Side-chain swaps in a minibinder against RimM

The target was the ribosome maturation factor RimM from Thermoanaerobacter sp., and the binder was a 64-residue miniprotein. All structures and effects described here came from computation, not from experiment.

Target sequence: MADYYNVGKVTSAHGIKGEVKVYPLTNVPERFYDLEYVWIFDDQQRPHKYDIEYVKIISKGVCVKLKGIDTRGDAEKLKGAFLKVDSQNALELEENEYFIKDLVGMKVYTEEGSFLGTLVEVLKTGANDVYVIKTEEREILIPAIKEVVKKVDVDNKVMVVHLLEGL

Starting design: QNRSYFLYYPSKSRRIKDFMVRVLKEYDPNVEYEVHENGVSATLYDKEVAVKILEKIMEYAGYR

Folding the sequences together gives this model.
Amino acid sequence: MADYYNVGKVTSAHGIKGEVKVYPLTNVPERFYDLEYVWIFDDQQRPHKYDIEYVKIISKGVCVKLKGIDTRGDAEKLKGAFLKVDSQNALELEENEYFIKDLVGMKVYTEEGSFLGTLVEVLKTGANDVYVIKTEEREILIPAIKEVVKKVDVDNKVMVVHLLEGL
Amino acid sequence: QNRSYFLYYPSKSRRIKDFMVRVLKEYDPNVEYEVHENGVSATLYDKEVAVKILEKIMEYAGYR
Repeated sequence: MADYYNVGKVTSAHGIKGEVKVYPLTNVPERFYDLEYVWIFDDQQRPHKYDIEYVKIISKGVCVKLKGIDTRGDAEKLKGAFLKVDSQNALELEENEYFIKDLVGMKVYTEEGSFLGTLVEVLKTGANDVYVIKTEEREILIPAIKEVVKKVDVDNKVMVVHLLEGL
Repeated sequence: QNRSYFLYYPSKSRRIKDFMVRVLKEYDPNVEYEVHENGVSATLYDKEVAVKILEKIMEYAGYR
């Protein structure tokens, strides 16, 4: 069974030549330069392959030109679509890089060992990312900085964070 | 009904904690917040605003 990994989500058309703005679903958007093609699934969940003509990194994401997507109208039809990679075109991750799909669903614990909640969303900013943790009572937003994120174990789906002392 | 979002930013720096409080109050003068020895926490009701506030604090603190 083929595995596909979300690497971005199309947020809008860019310009008039078919470019799309993409919200990266990894914490290293520069890896988009290494991609030769992506997959987009249609309404019937069938994968369609699109070669990448070029990528430009912008302040809050990437701008991508897909072969065959040549007008603003073509690009607008892709709004909301996920860009995916397969194992043959998988990005090689460096130490401390993570796919958002590997982060979402992690069990999050405090340094003291208490279960805090589940990581449900990673939000991109112009600085470090923000992690959203769903607890029984509320959603907690924390900066993805070393002072907060102490351990990330992708294989075991566990993250350890520093929060307020004494609750 | 109304979802709340709990922000936490760790810092022992009075300068950074004062900056966070100022940014929070500029958004909402009635914001619920607490200043701790090791950080500042707040409760907001708009996720996008909460993210923007954390972004501003990280930039002020020197993260990029």

The starting design laid its first strand along the target's Glu139 to Leu141, pairing with it through backbone hydrogen bonds. From that strand, binder Phe6 rested on target Arg138 and Ile140, and binder Tyr8 on target Leu163 and Leu164. The binder's second helix covered the neighboring surface, including target Leu123, Val130 and the loop from Thr125 to Asn128. Each candidate made a single swap in the current lead, the best binder so far, and was compared with it.

Candidate 1. With aspartate in place of Asn38, predicted affinity for the target was maintained. The asparagine, in a binder loop, had no steady target contact, and the aspartate only grazed target His162 and Leu164. The starting design remained the lead.

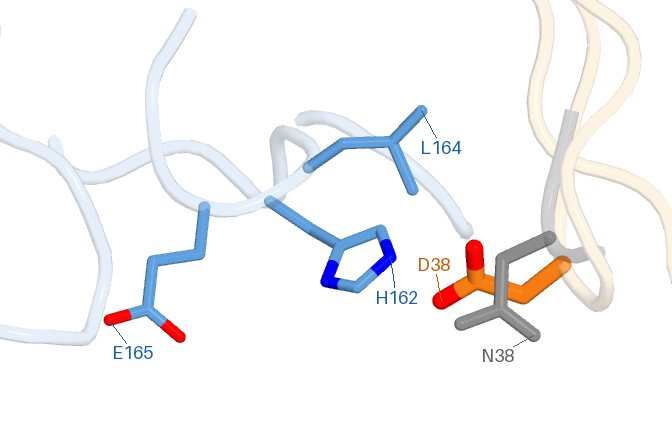
Aspartate in place of Asn38 near target His162, Leu164 and Glu165, with the old side chain gray, the new one orange and target residues blue. The close-ups each come from a single predicted structure, whose polar contacts are dashed; some don't hold up in repeat predictions, and the text doesn't count them.

Candidate 2. The variant with isoleucine in place of Glu59 seemed, in the model, to bind more strongly than the current lead. Both side chains only brushed target Ala127 from the second helix, and binder Pro10 gained contact with target Glu147. These contacts did not clearly explain the gain. Ile59 was carried forward.

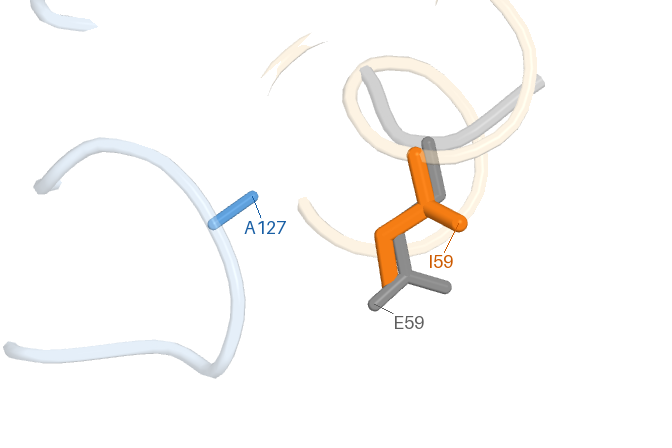
Isoleucine in place of Glu59, with target Ala127.

Candidate 3. Leucine in place of Phe6 was predicted to be probably indistinguishable from the current lead. Leucine kept the backbone pairing and the packing against target Arg138 and Ile140, but lost the ring's contact with target Leu167. A smaller hydrophobic side chain apparently sufficed on this part of the strand. The lead kept Phe6.

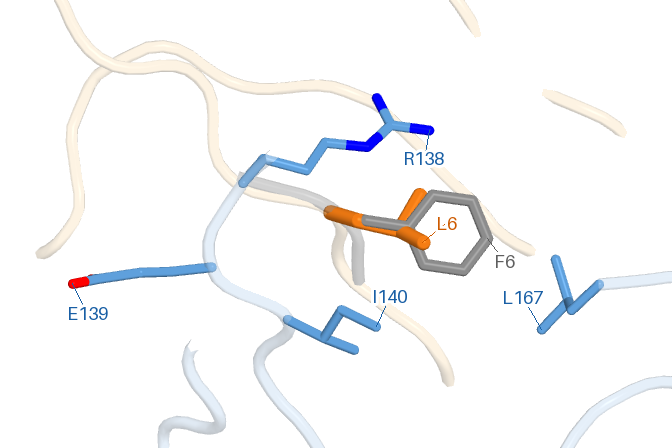
Leucine in place of Phe6, with target Arg138, Glu139, Ile140 and Leu167.

Candidate 4. With glutamate in place of Phe6, computed affinity fell. Glutamate kept the backbone pairing and even formed a salt bridge with target Arg138, while losing target Leu167. Leucine had lost that contact without penalty, so the likelier cost was a charge set against the hydrophobic target Ile140. The swap was dropped.

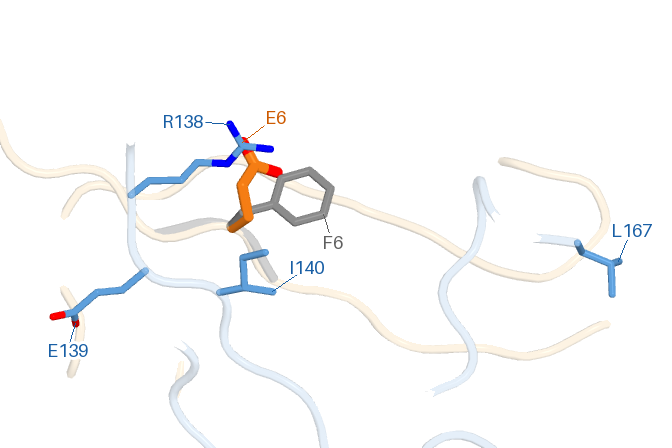
Glutamate in place of Phe6, with target Arg138, Glu139, Ile140 and Leu167.

Candidate 5. For aspartate in place of Asn38, now alongside Ile59, the predicted binding verdict was neutral. The aspartate settled against target Leu164, where asparagine had made no lasting contact, but binder Ser4 lost a backbone hydrogen bond to target Glu139. The lead was unchanged.

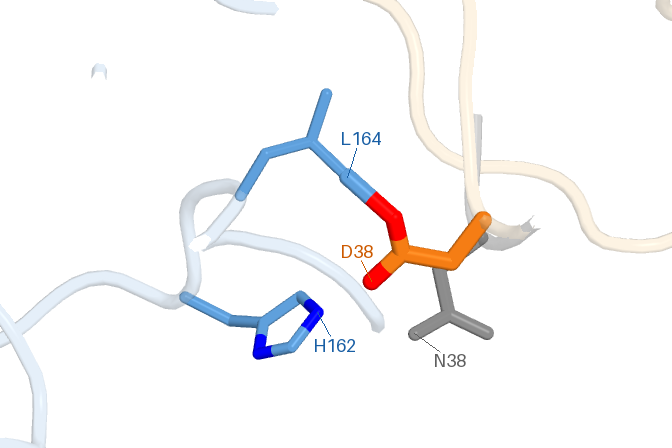
Aspartate in place of Asn38, with target His162 and Leu164.

Candidate 6. With phenylalanine in place of Tyr8, modelled affinity held steady. Removing the hydroxyl cost the hydrogen bond and packing with target His162, while the ring still lay against target Leu163 and Leu164. This suggested that the ring mattered more than its hydroxyl. Tyr8 stayed.

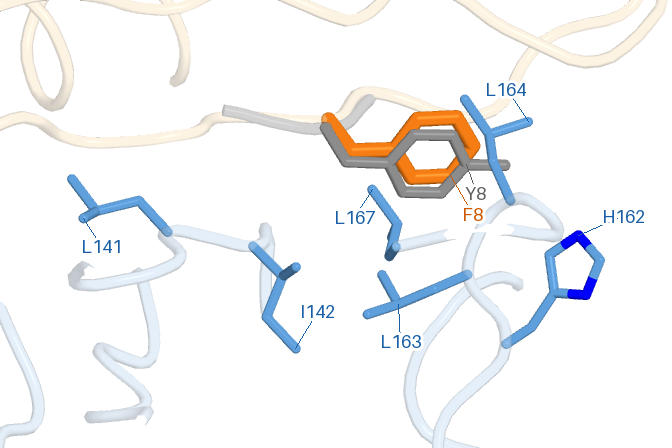
Phenylalanine in place of Tyr8, with target residues including Leu141, His162, Leu163 and Leu164.

Candidate 7. The variant with glutamine in place of Leu7 was expected to bind about as strongly as the current lead. Glutamine made fuller contact with target Leu141, which leucine had only skimmed. Next door, however, binder Tyr8 lost its backbone bond to that residue and its contacts with target His162. The changes may have offset each other, and Leu7 stayed.

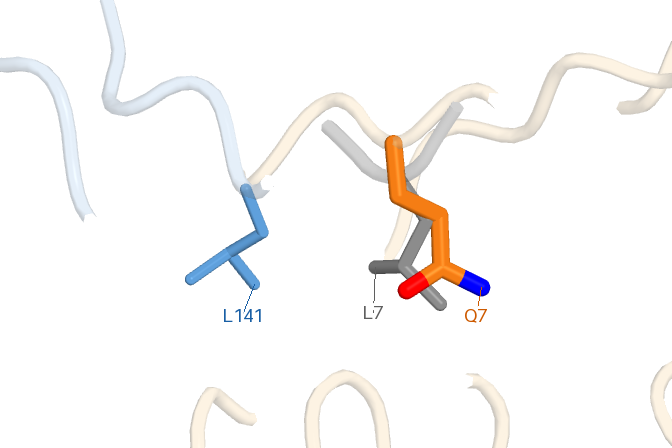
Glutamine in place of Leu7, with target Leu141.

Candidate 8. Lysine in place of His36 was flagged by the prediction as probably tighter than the current lead. Histidine had leaned on target Leu164 from the second strand, whereas lysine hydrogen-bonded to the backbone of target Glu165. Its long, positively charged side chain plausibly suited a backbone carbonyl in this acidic tail. Binder Tyr8 also shifted, giving up its backbone bond to target Leu141 while gaining packing on target Ile142 and Val148 and a bond to the backbone of target His162. Lys36 joined the lead.

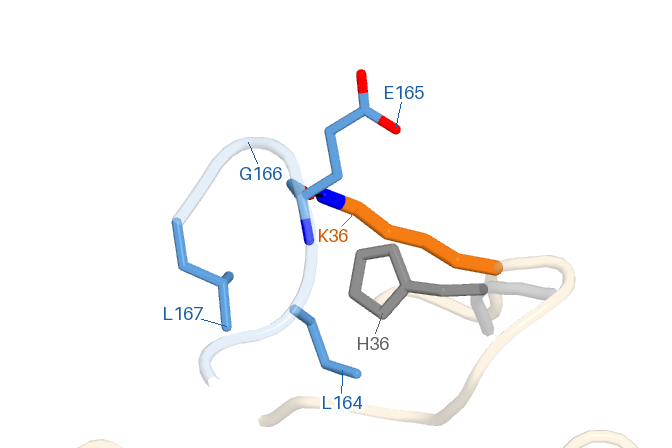
Lysine in place of His36, with target Leu164, Glu165, Gly166 and Leu167.

Candidate 9. With serine in place of Asp46, predicted affinity declined. Neither residue made steady contact with the target, and contacts along the binder's first strand were both gained and lost, giving no clear explanation. Aspartate may have helped stabilize the start of the second helix, and it was retained.

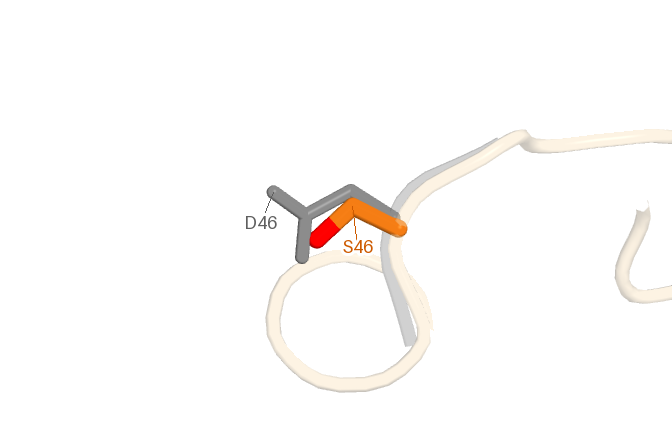
Serine in place of Asp46, with no target residue close enough to be drawn.

Candidate 10. For leucine in place of Val51, the computed binding verdict was unfavorable. Valine had sat on target Val130, and leucine reached target Leu123 and Thr125 as well. Yet binder Leu54 lost target Pro143, and binder Tyr8 lost target Ile142 and Leu167. The extra bulk may have nudged the helix out of position, so that more local contact made a poorer overall fit. Val51 stayed.

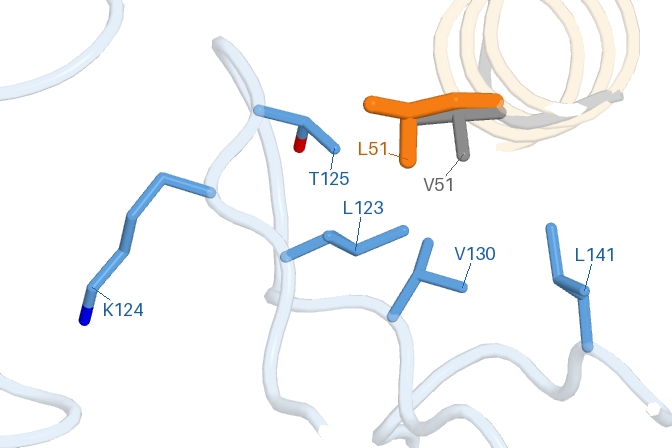
Leucine in place of Val51, with target residues including Leu123, Thr125 and Val130.

Candidate 11. With aspartate in place of Asn38, this time alongside Lys36, predicted affinity increased. Asparagine had only grazed target Leu164. Aspartate packed against it and hydrogen-bonded to the backbone of target Glu165, despite lying near that residue's like charge, and binder Lys36 gained contact with Leu164 too. The same swap had been neutral twice with histidine at position 36, so the lysine may have positioned the aspartate or tempered the repulsion. Asp38 was carried forward.

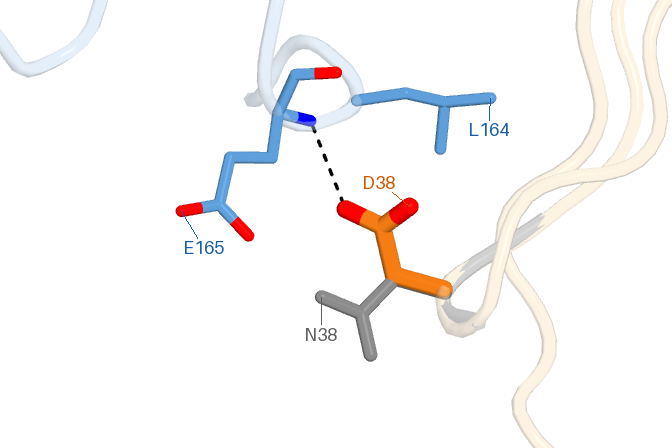
Aspartate in place of Asn38, with target Leu164 and Glu165.

Candidate 12. The variant with arginine in place of Tyr8 appeared in the model to bind far less strongly than the current lead. Tyrosine had nestled among target Ile142, Val148, His162, Leu163, Leu164 and Leu167. Of these, arginine kept only Leu163 and Leu167, and it lost the bond to the His162 backbone. New contact with target Ile140 and a backbone bond to target Leu141 did not compensate. Since phenylalanine had been tolerated earlier, this largely hydrophobic pocket probably favored a ring over a flexible, charged chain. Tyr8 was kept.

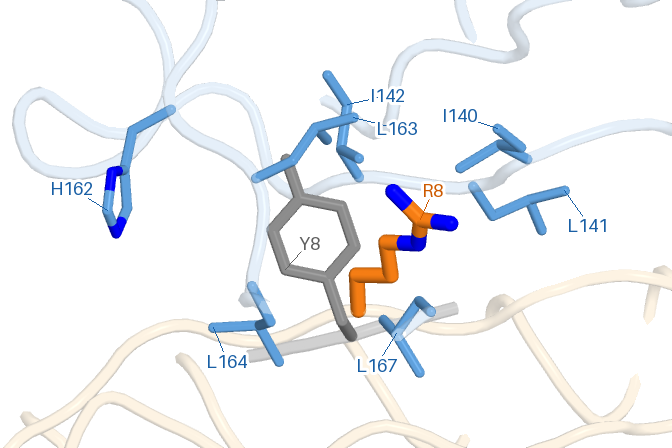
Arginine in place of Tyr8, with target residues including Ile140, Ile142, His162, Leu163, Leu164 and Leu167.

Candidate 13. Glutamate in place of Lys56 was computed to be probably no different from the current lead. This helix position had no steady target contact before or after, which likely explained why reversing its charge mattered so little. The swap was not adopted.

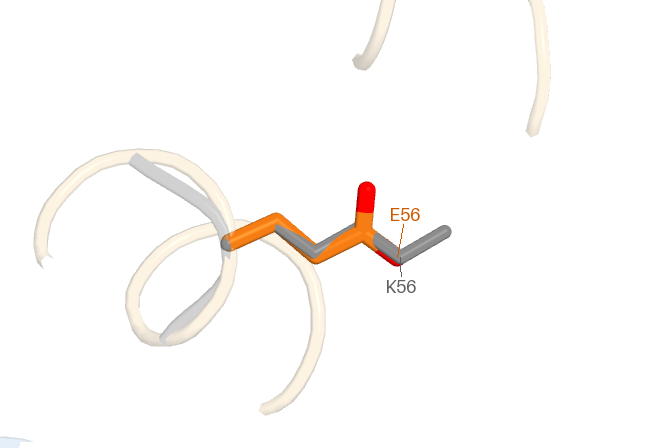
Glutamate in place of Lys56, with no target residue near enough to be shown.

Candidate 14. With leucine in place of Phe6, retried on the newer lead, modelled affinity stayed level. Leucine again held target Arg138 and Ile140 and let go of target Leu167. Binder Ser41 picked up contact with Leu167 and binder Tyr8 with Ile140, perhaps covering for the missing ring. Phe6 remained.

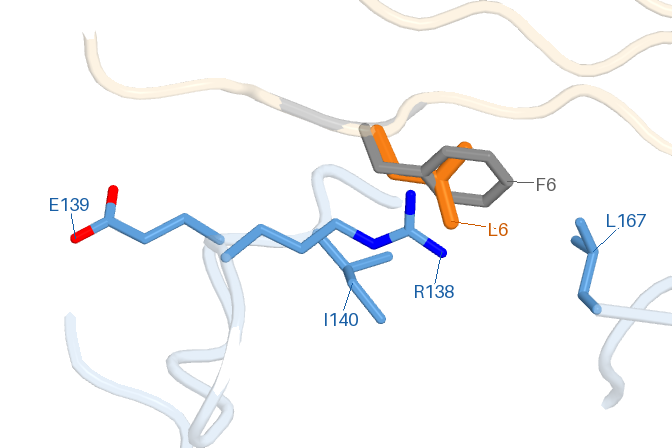
Leucine in place of Phe6, beside target Arg138, Glu139, Ile140 and Leu167.

Candidate 15. For histidine in place of Ser41, the predicted verdict on binding was neutral. From the third strand, histidine pressed against target Leu164 and Leu167, which serine had only brushed. Binder Tyr8 lost Leu167 in turn, so the contact seemed to have been traded more than added. Ser41 stayed.

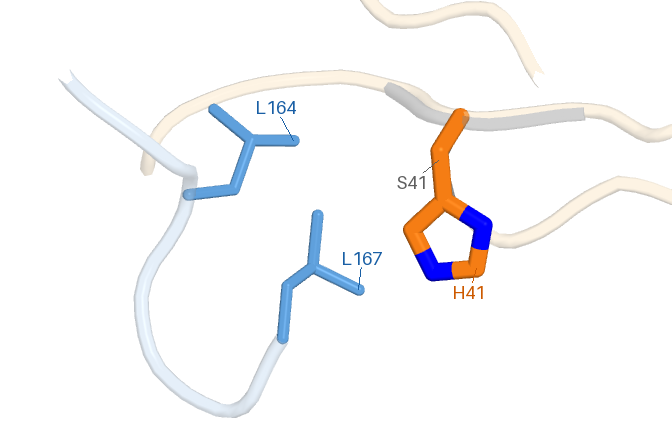
Histidine in place of Ser41, with target Leu164 and Leu167.

Candidate 16. With phenylalanine in place of Leu24, expected affinity was maintained. Neither side chain engaged the target from this spot in the first helix. Binder Tyr8 gained contact with target Ile140 and binder Tyr63 with target Asn128, to no evident benefit. The lead kept Leu24.

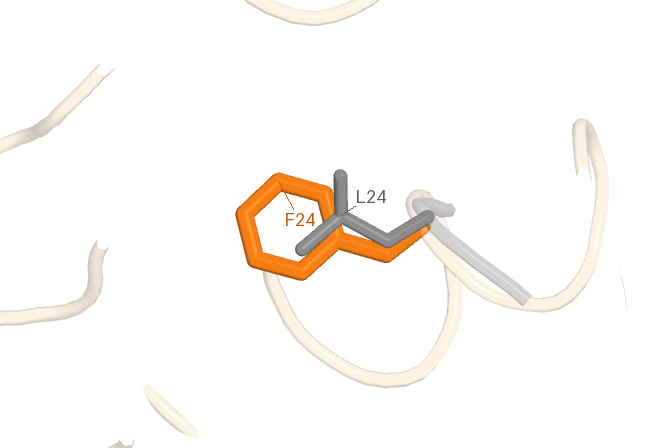
Phenylalanine in place of Leu24, with no target residue close enough to be drawn.

Candidate 17. The variant with asparagine in place of Met58 was predicted to bind far more weakly than the current lead. Methionine had reached from the second helix to pack against target Ala127, Asn128, Pro143 and Ile145. The shorter, polar asparagine made only glancing contact with them, probably leaving this patch poorly filled. Farther away, binder Asp38 lost its bond to the backbone of target Glu165. Met58 was retained.

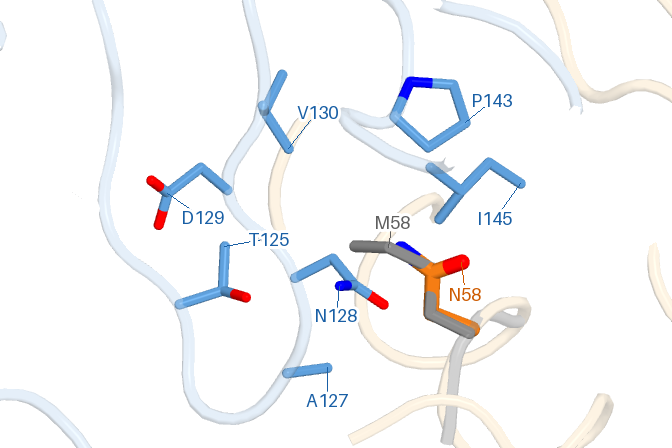
Asparagine in place of Met58, with target residues including Ala127, Asn128, Pro143 and Ile145.

The best design overall was candidate 11, which carried lysine in place of His36, aspartate in place of Asn38 and isoleucine in place of Glu59. It was predicted to bind far better than the starting design, with a confidently modelled interface.

Final design: QNRSYFLYYPSKSRRIKDFMVRVLKEYDPNVEYEVKEDGVSATLYDKEVAVKILEKIMIYAGYR

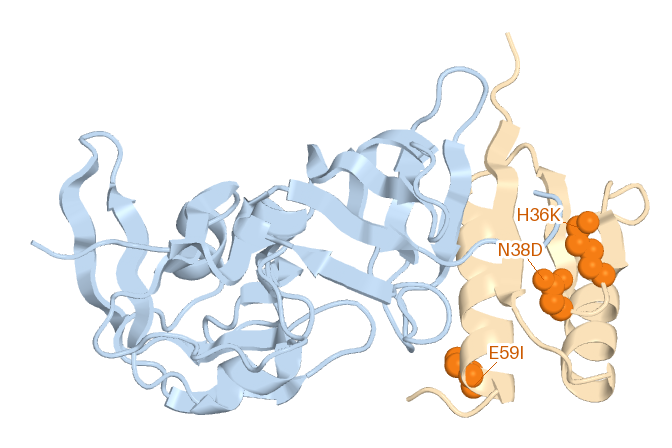
The whole final complex, with the target pale blue, the binder pale orange and the side chains that differ from the start as orange spheres.

Taken together, the predictions favored a binder strand paired with the target's Glu139 to Leu141, carrying a hydrophobic residue at position 6 and an aromatic ring at position 8 for the pocket around target Ile142 and Leu163. On the second helix, they favored a long nonpolar side chain at position 58 against target Pro143 and Ile145, a compact valine at 51 over target Val130, and isoleucine over glutamate at 59. At the target's tail, they favored Lys36 bonding to the backbone of Glu165, with Asp38 helping only once that lysine was present. They disfavored glutamate at 6, arginine at 8, extra bulk at 51, a short polar residue at 58, and serine at 46, even though that position made no steady contact with the target.